# Minibinder variants against the Phage ABA sandwich domain-containing protein

The target is the Phage ABA sandwich domain-containing protein; the sequence shown may be one domain of it.

Target sequence: MITDEQGREWLFKKLYDDGWRYIVADKYDNMYLTNEKPSMFDDVDEVRISSCKKYIGITGVMAALPKLSANEVFDIAEELGIVDWSKVEVDTPVFVRDSINEVWKCRYFAEYKDGKVYTWRDGKTSWSNVISDRPVVCGYAEPAFKE

Starting binder, 94 residues: SDDDDSFSEGENSVDATLDGVKFSTEETDDTIEVTIDDDGTETTIDLSDLKDGDTITITASVPEGYYWFVVIALFLLLFFIKDKIKINLKFVFN

The predicted pose of the binder on its target:
């Protein structure tokens, strides 16, 4: 028998792999899958689902989905423990290593490019980096901060 | 023995195995059929004349113990309707 935890993990992995990023509740008990975080309407306290390039309504699957309050946005990647490197700010502290058998090193995030995480060389930042030194690719990377 | 979960996509179909139970979906013409290997549960969705803002009501009879299998199968339909974004899926579970 599949537990709720197993079912949600499988479902969220599939949604993430298909490009879905958020589950959003409005104040009318509607739920949506979206590819990006919706903006708010200018004149009311309400999420503007139409601000997303891709969205689809998914009302009625309450037991399978997280319980969300009105205007709440649920981050699928965060739930899966997947870092969305496209949102990580330059110079964010990260732990990196080239292989699973190596100890983690402390570095500063430089860019996310072609599905790969790059950090500044030798513990530098964008401010202290030597112009001729290009960021280096990391085999494994995790944010150092908690939130 | 072990739970061998798998997932595969064809041009008009999606197949998944979760906890030894097989799910399949298939798009033919303007419909999507969902099949669950255990007791023949089947859901059909008509895509004809679908417009932005439309609601598709998906009603599923869910055998006891199969809730997640049905949920996952129905969400696999998202592959076939993602090009018809800005619609609403309303799930009704019996």
């Amino acid at each position: 028998m599949i537990t709720d935890e197993q079912g949600r993990e499988w479902l969220f992995k599939k949604l993430y792999d298909d490009g879905w990023r958020y589950i959003v509740a409005d104040k009318y008990d509607n739920m949506y899958l979206t590819n990006e975080k919706p903006s708010m309407f200018d004149d009311v306290d309400e999420v503007r689902i139409s601000s997303c390039k891709k969205y689809i309504g998914i009302t009625g699957v309450m037991a399978a989905l997280p319980k969300l309050s009105a205007n709440e946005v649920f981050d699928i990647a965060e739930e899966l423990g997947i870092v969305d490197w496209s949102k990580v700010e330059v110079d964010t502290p990260v732990f990196v290593r080239d292989s699973i058998n190596e100890v983690w090193k402390c570095r500063y995030f430089a860019e996310y490019k072609d599905g790969k995480v790059y950090t500044w060389r030798d513990g530098k930042t964008s401010w202290s980096n030597v112009i001729s030194d290009r960021p280096v690719v990391c085999g494994y990377a995790e944010p150092a901060f908690k939130e | 023995s072990d739970d061998d979960d798998s997932f595969s996509e064809g041009e008009n179909s999606v197949d998944a195995t979760l906890d030894g139970v097989k799910f399949s979906t298939e798009e033919t013409d303007d419909t999507i059929e969902v099949t669950i290997d255990d007791d023949g549960t089947e859901t059909t969705i008509d895509l004809s004349d679908l417009k932005d803002g439309d609601t598709i009501t998906i009603t599923a009879s869910v055998p006891e113990g199969y809730y997640w299998f049905v949920v996952i199968a129905l969400f696999l339909l998202l592959f076939f309707i993602k090009d018809k974004i800005k619609i609403n899926l309303k799930f009704v579970f019996n």

Every structure and every binding outcome on this page comes from computation; nothing here has been measured.

## Strand 7 and the middle of helix 1

The first variant is K86E, a single edit on strand 7 of the binder. For binding to the target, K86E is predicted to be harmful relative to the template, meaning the best design so far, which here is the starting binder. Lys86 lies against the target's Tyr55. With glutamate there, the model no longer places the residue with confidence. Lysine's long chain and positive charge can suit an aromatic ring; glutamate is shorter and negative, which may be why the swap fails. The template is unchanged.

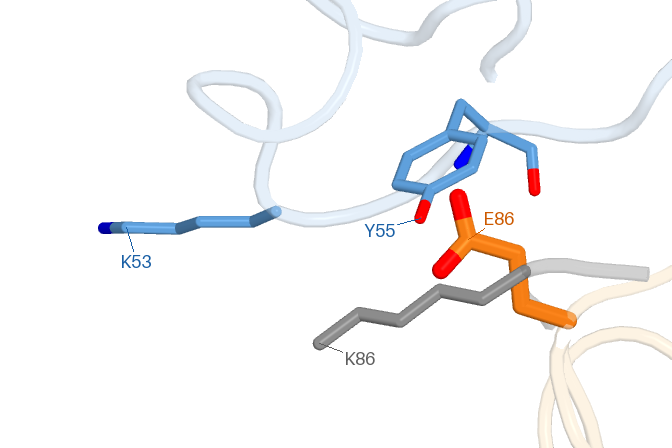
K86E laid onto the earlier design's pose, with target residues Lys53 and Tyr55; the old side chain is gray, the new one orange and the target blue. Dashes in these pictures mark polar contacts in a single prediction; the text counts only contacts that most of the models share.

The next variant is L76Q/F79M/I85V/K86D, covering helix 1, the loop after it and strand 7. With these edits in place, the binder is predicted to underperform the template. Phe79 covers the target's Lys14 and Asp18, and Lys86 covers Tyr55. Leu76 has no steady target contact, and Ile85 only grazes Tyr55. None of the four new residues gets a reliable position. Trading Lys86 for a short, negative aspartate may contribute, but the edits came together and cannot be separated. The template stays.

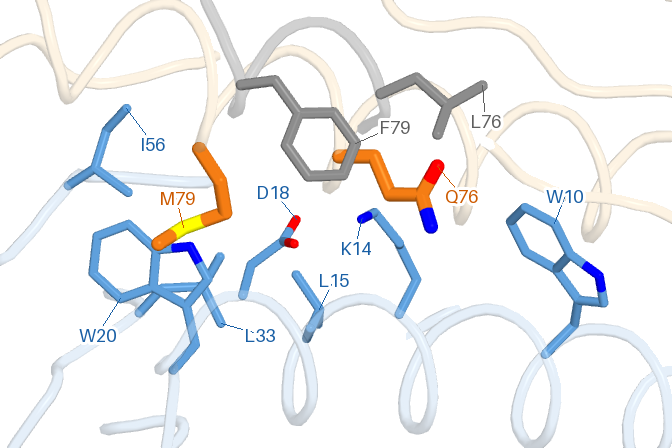
L76Q and F79M laid onto the earlier design's pose, near target residues Trp10, Lys14, Leu15 and Asp18.

F75E changes one residue in helix 1. Benchmarked against the template, the F75E variant ranks lower for predicted binding. Phe75 sits among the target's Leu11, Leu15, Ile58 and Val61, all hydrophobic. The model finds no dependable placement for Glu75. The likely reason is that a charged side chain is costly to bury in such greasy surroundings. The starting design remains the template.

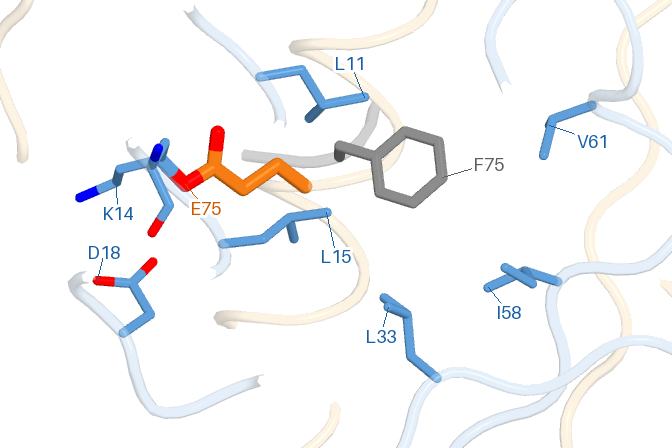
F75E in helix 1, with target residues Leu11, Leu15, Ile58 and Val61 among those drawn.

## The loop before helix 1, and strand 1

G65V falls in the loop leading into helix 1. Applied to this binder, G65V is predicted to be detrimental to binding the target. Gly65 makes only marginal contact with the target's Met1, and Val65 has no trustworthy pose. So little contact cannot explain the result. Glycine tolerates backbone shapes that valine does not, so the loop itself may be disturbed, though this is only an inference. The edit is dropped.

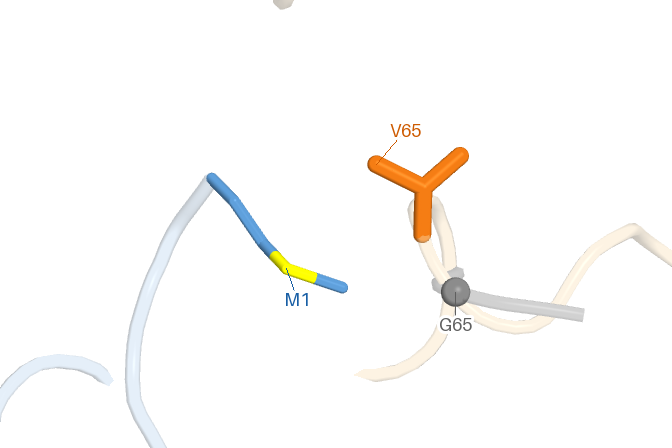
G65V in the loop before helix 1, with target residue Met1.

E9W is on strand 1. Assuming the binder acquires E9W, the complex with the target is predicted to be less stable. Glu9 forms a salt bridge with the target's Lys14. Tryptophan has no charge to offer that lysine, and its position is left uncertain by the model. Losing the charge pairing is the probable cause. The template does not change.

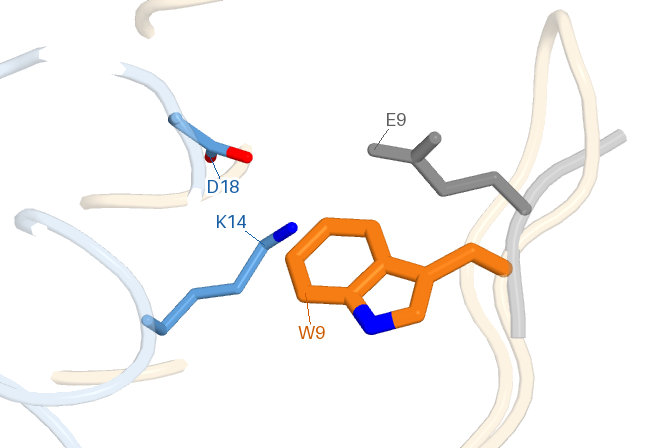
E9W laid onto the earlier design's pose, with target residues Lys14 and Asp18.

## Strand 7 along the target's Ile56–Val61 strand

The next variant, K86F/I87L/F91L/F93E, makes all four edits on strand 7. Judged against the template, this variant's predicted hold on the target is firmer, by a plain margin. The binder's pose shifts. Lys86 touched Tyr55, whereas Phe86 lies on the target's Tyr32 and Gly57. Ile87 touched Ile56 and made a backbone hydrogen bond with Gly57; Leu87 has backbone hydrogen bonds with Gly57 and Thr59 and covers Ile58. Position 91 gives up contacts, keeping only Val61, and position 93 has no steady target contact either way.

Elsewhere, the binder's Lys84 gains a backbone hydrogen bond with Tyr55, while Leu89 loses its backbone hydrogen bond with Gly57. An aromatic residue beside Tyr32 may help, but the four edits are not isolated. All four carry forward into the new template.

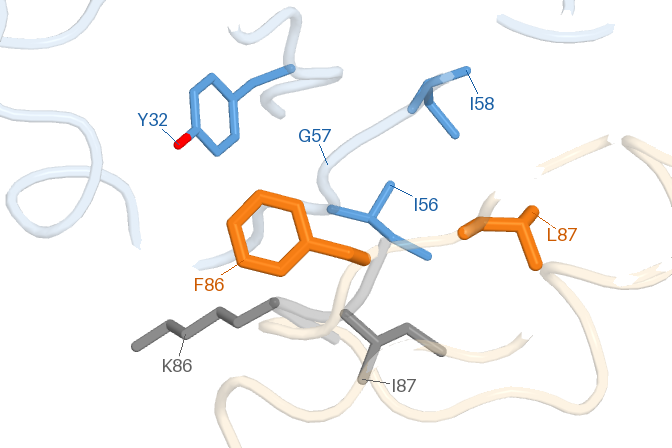
K86F and I87L, with the old binder laid onto the new pose, near target residues Tyr32, Gly57 and Ile58.

## Helix 1, with strands 1, 2 and 7

W68L is a single edit near the start of helix 1. For binding to the target, W68L is predicted to be strongly harmful. Trp68 spreads over the target's Ile2, Asp4, Gly7, Arg8 and Ala64, and its side chain hydrogen-bonds to Asp4. Leu68 has no confident placement. Leucine is much smaller and cannot form that hydrogen bond, which probably accounts for the loss. The template keeps Trp68.

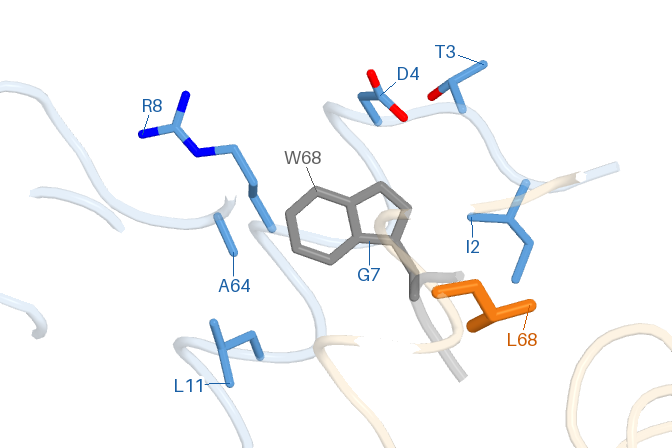
W68L in helix 1, with target residues Ile2, Asp4, Gly7, Arg8 and Ala64 among those drawn.

F75W/D83E/K84I/N88D combines helix 1, the following loop and strand 7. With these edits in place, the binder is predicted to fall far short of the template. Phe75 now reaches Leu33 as well as Leu11, Leu15, Ile58 and Val61 of the target. Asp83 lies by Lys54, Lys84 pairs through its backbone with Tyr55, and Asn88 hydrogen-bonds to Thr59. The model commits to no pose for the replacements. Tryptophan may be too large for the space Phe75 fills, but the group gives no way to single it out. The template stands.

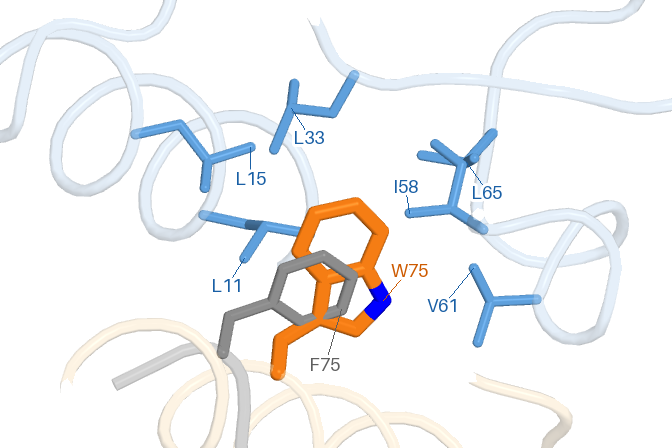
F75W in helix 1, with target residues Leu11, Leu15, Leu33, Ile58 and Val61 among those drawn.

E9M/L18F/D83A/F86I touches strands 1, 2 and 7 and the loop after helix 1. Benchmarked against the template, this variant ranks far lower for predicted binding. In this template, Glu9 is close to the target's like-charged Asp18, Leu18 has no steady contact, Asp83 meets Lys54, and Phe86 covers Tyr32 and Gly57. The new side chains are not placed reliably. Losing the aromatic ring at 86 is one possible cause among four edits. None is kept.

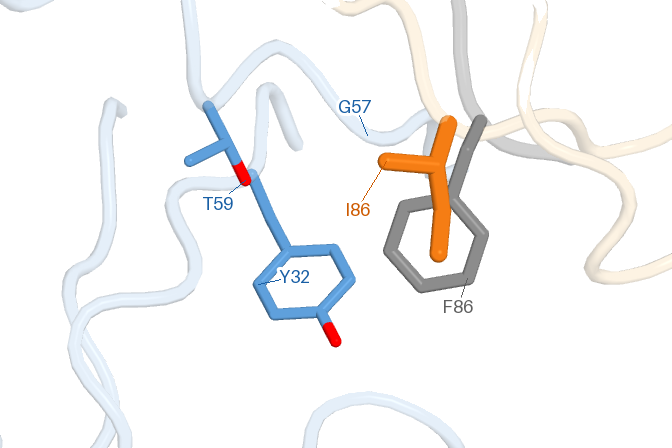
F86I on strand 7, with target residues Tyr32, Gly57 and Thr59.

## Strand 3, behind the contact surface

F23I is on strand 3, where the residue has no steady target contact. Applied to this binder, F23I is predicted to be highly beneficial for binding the target. Ile23 does not touch the target either. Changes appear elsewhere: the binder's Asp5 gains a hydrogen bond to Trp10 and lies against it, and Asp19 meets Ile2. In exchange, Phe75 loses Leu15 and Ile85 loses Ile56. These modest shifts do not explain so large a gain. Perhaps the smaller side chain suits the binder's own fold better. F23I joins the template.

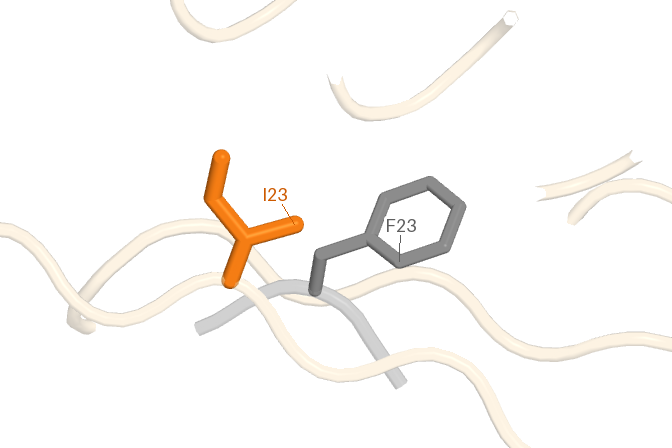
F23I on strand 3, with no target residue close enough to be drawn.

## Strand 2 and helix 1 around Trp10

L18M/F69Y/I72N/L87A spans strand 2, helix 1 and strand 7. Assuming the binder acquires these edits, the complex is predicted to be much less stable. In the template, Leu18, Phe69 and Ile72 all touch the target's Trp10; Phe69 also meets Ile2, and Ile72 meets Leu11. Leu87 covers Ile58 and pairs through its backbone with Gly57 and Thr59. The pose becomes unreliable at all four positions. Polar asparagine is a poor match for Trp10 and Leu11, which may matter, but the blame cannot be divided. The template holds.

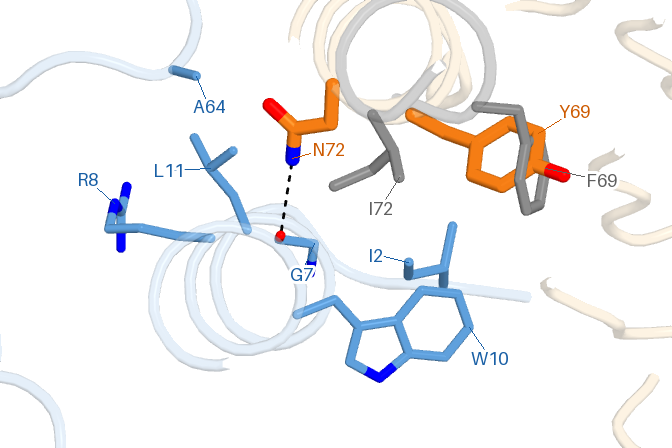
F69Y and I72N in helix 1, with target residues Ile2, Trp10 and Leu11 among those drawn.

L18V tests strand 2 alone. Judged against the template, the L18V variant's predicted hold on the target is looser. Val18 still touches the target's Trp10, but the binder's Asp19 and Phe69 both lose that tryptophan, and Ile72 loses Leu11. Valine is shorter than leucine, so it may fill the space by Trp10 less well. Leu18 stays.

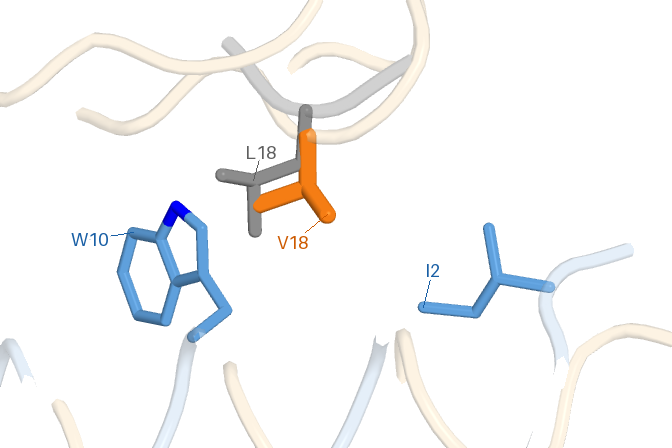
L18V on strand 2, with target residues Ile2 and Trp10.

## Helix 1 facing the target's helix and strands

F75Y/I85L/F86V/L89N combines helix 1, the next loop and strand 7. For binding to the target, this set is predicted to be severely harmful. Phe75 is surrounded by the target's Leu11, Leu33, Ile58 and Val61, Phe86 covers Tyr32 and Gly57, and Leu89 touches Val61. Ile85 and Leu89 also make backbone hydrogen bonds with the target strand. No replacement is placed with confidence. Tyrosine's added hydroxyl may sit badly among hydrophobic residues, although the other edits could be responsible. The template is retained.

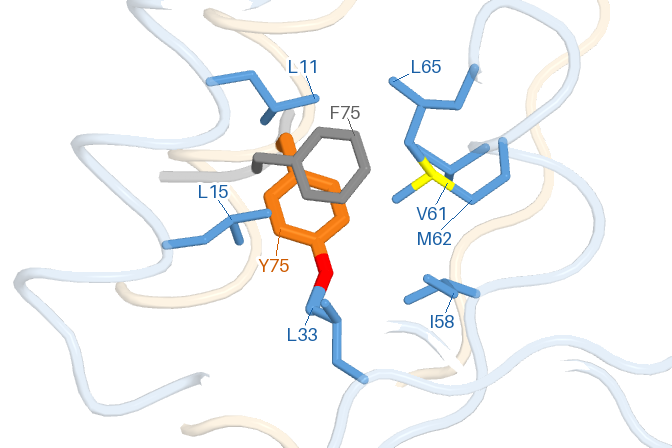
F75Y in helix 1, with target residues Leu11, Leu33, Ile58 and Val61 among those drawn.

L76A changes helix 1 alone. With L76A in place, the binder is predicted to underperform the template by a wide margin. Leu76 rests on the target's Lys14; Ala76 scarcely reaches Lys14 or Asp18. Phe7 also loses Lys14, and Asp5 loses its contact and hydrogen bond with Trp10. New contacts from Tyr67, Trp68 and Phe75 do not rescue the prediction. Alanine is probably too small to cover the lysine's chain. Leu76 remains.

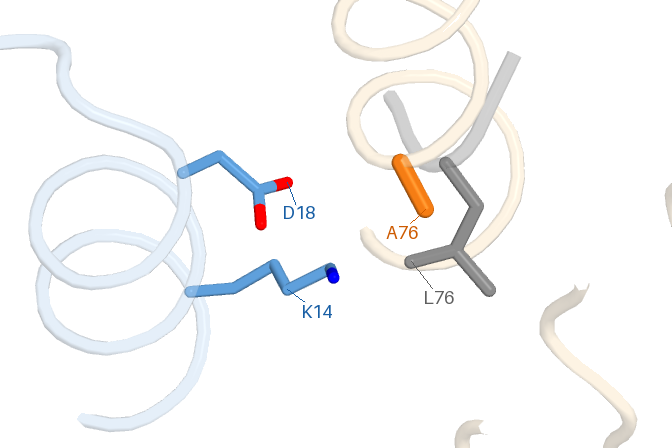
L76A in helix 1, with target residues Lys14 and Asp18.

## The N-terminal segment

E9L returns to strand 1. Benchmarked against the template, the E9L variant ranks far lower for predicted binding. Glu9 has a salt bridge with the target's Lys14 while lying near negative Asp18. Leucine would remove the unfavorable pairing, but also the favorable one, and its pose is uncertain. The salt bridge plausibly matters more. Glu9 is kept.

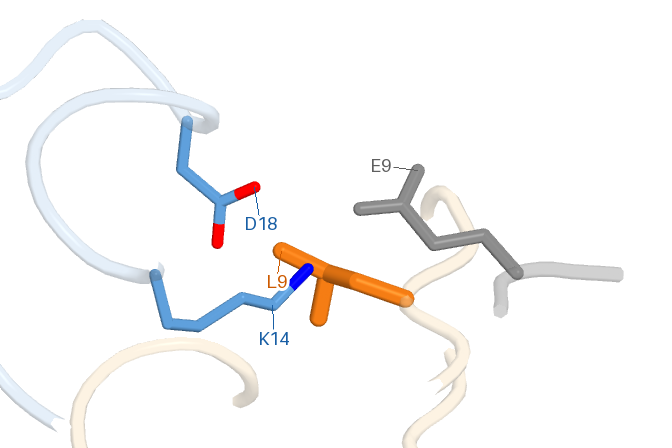
E9L laid onto the earlier design's pose, with target residues Lys14 and Asp18.

D5R is in the loop before strand 1. Applied to this binder, D5R is predicted to be strongly detrimental to binding the target. Arg5 still lies against the target's Trp10, but the hydrogen bond that Asp5 made there is gone. The binder's Asp19 and Phe69 lose contact with the same tryptophan. The longer, oppositely charged side chain probably cannot replace what aspartate does. The template keeps Asp5.

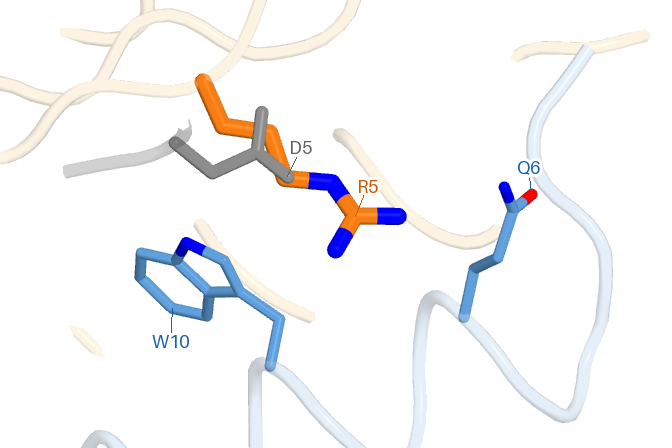
D5R in the N-terminal loop, with target residues Gln6 and Trp10.

## Strand 7 and the end of helix 1

L18M/I85K/F86W/L87Q combines strand 2, the loop after helix 1 and strand 7. Assuming the binder acquires these edits, the complex is predicted to be far less stable. Leu18 touches the target's Trp10, Phe86 covers Tyr32 and Gly57, and Leu87 covers Ile58. Residues 85 and 87 also pair through their backbones with the target strand. The replacements have no settled pose. Polar glutamine suits Ile58 poorly, which may contribute, but nothing here isolates it. The template is unchanged.

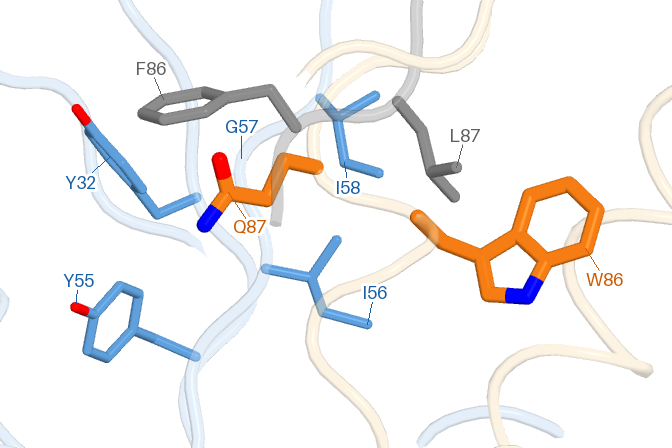
F86W and L87Q laid onto the earlier design's pose, with target residues Tyr32, Gly57 and Ile58 among those drawn.

L78F is a single edit in helix 1. Judged against the template, the L78F variant's predicted hold on the target is much looser. Leu78 touches the target's Ile56, and Phe78 is not placed with confidence. Both residues are hydrophobic, so size is the likelier problem: the bulkier ring may not fit. Leu78 stays.

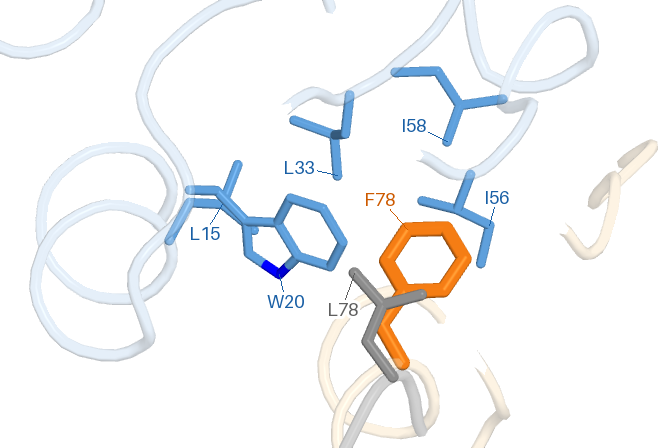
L78F in helix 1, with target residues Leu15, Leu33, Ile56 and Ile58 among those drawn.

The overall best is therefore the starting binder with K86F/I87L/F91L/F93E and F23I, predicted to bind far better than the start.

Final binder: SDDDDSFSEGENSVDATLDGVKISTEETDDTIEVTIDDDGTETTIDLSDLKDGDTITITASVPEGYYWFVVIALFLLLFFIKDKIFLNLKLVEN

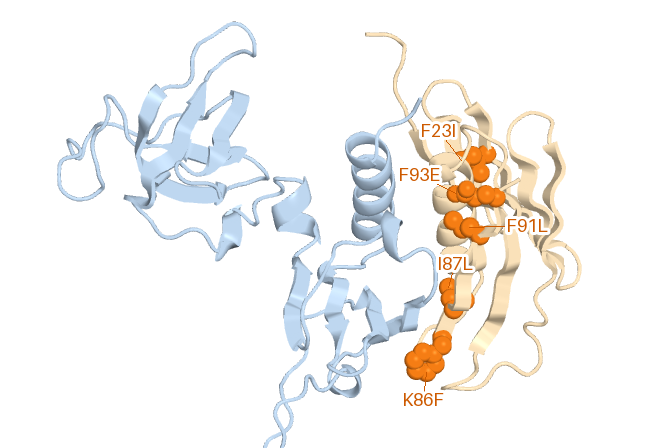
The whole final complex, target pale blue and binder pale orange, with the side chains that differ from the start as orange spheres.

## What this target wants from a binder

The predictions favor a hydrophobic helix 1 with carefully sized side chains. Position 68 wants tryptophan, which covers the target's N-terminal region and hydrogen-bonds to Asp4. Position 75 wants phenylalanine: glutamate fails alone, while tryptophan and tyrosine fail only within groups, so the evidence against them is weaker. Leucine is favored at 76, over Lys14, and at 78, by Ile56; alanine and phenylalanine, respectively, fail there as single edits.

Around the target's Trp10 and Lys14, the predictions favor Asp5, Glu9 and Leu18. Avoid reversing the charge at 5 or removing it at 9, and avoid shortening Leu18 to valine.

Along strand 7, backbone pairing with the target's Gly57, Thr59 and Val61 goes with hydrophobic side chains at 87 and 89. Phenylalanine at 86 is part of the improved set, but its own contribution is untested. Changes to isoleucine, valine or tryptophan there appear only in losing groups.

Finally, look beyond direct contacts. Gly65 barely meets the target and residue 23 does not touch it, yet single edits at both change the prediction: valine is disfavored at 65, and isoleucine is strongly favored over phenylalanine at 23.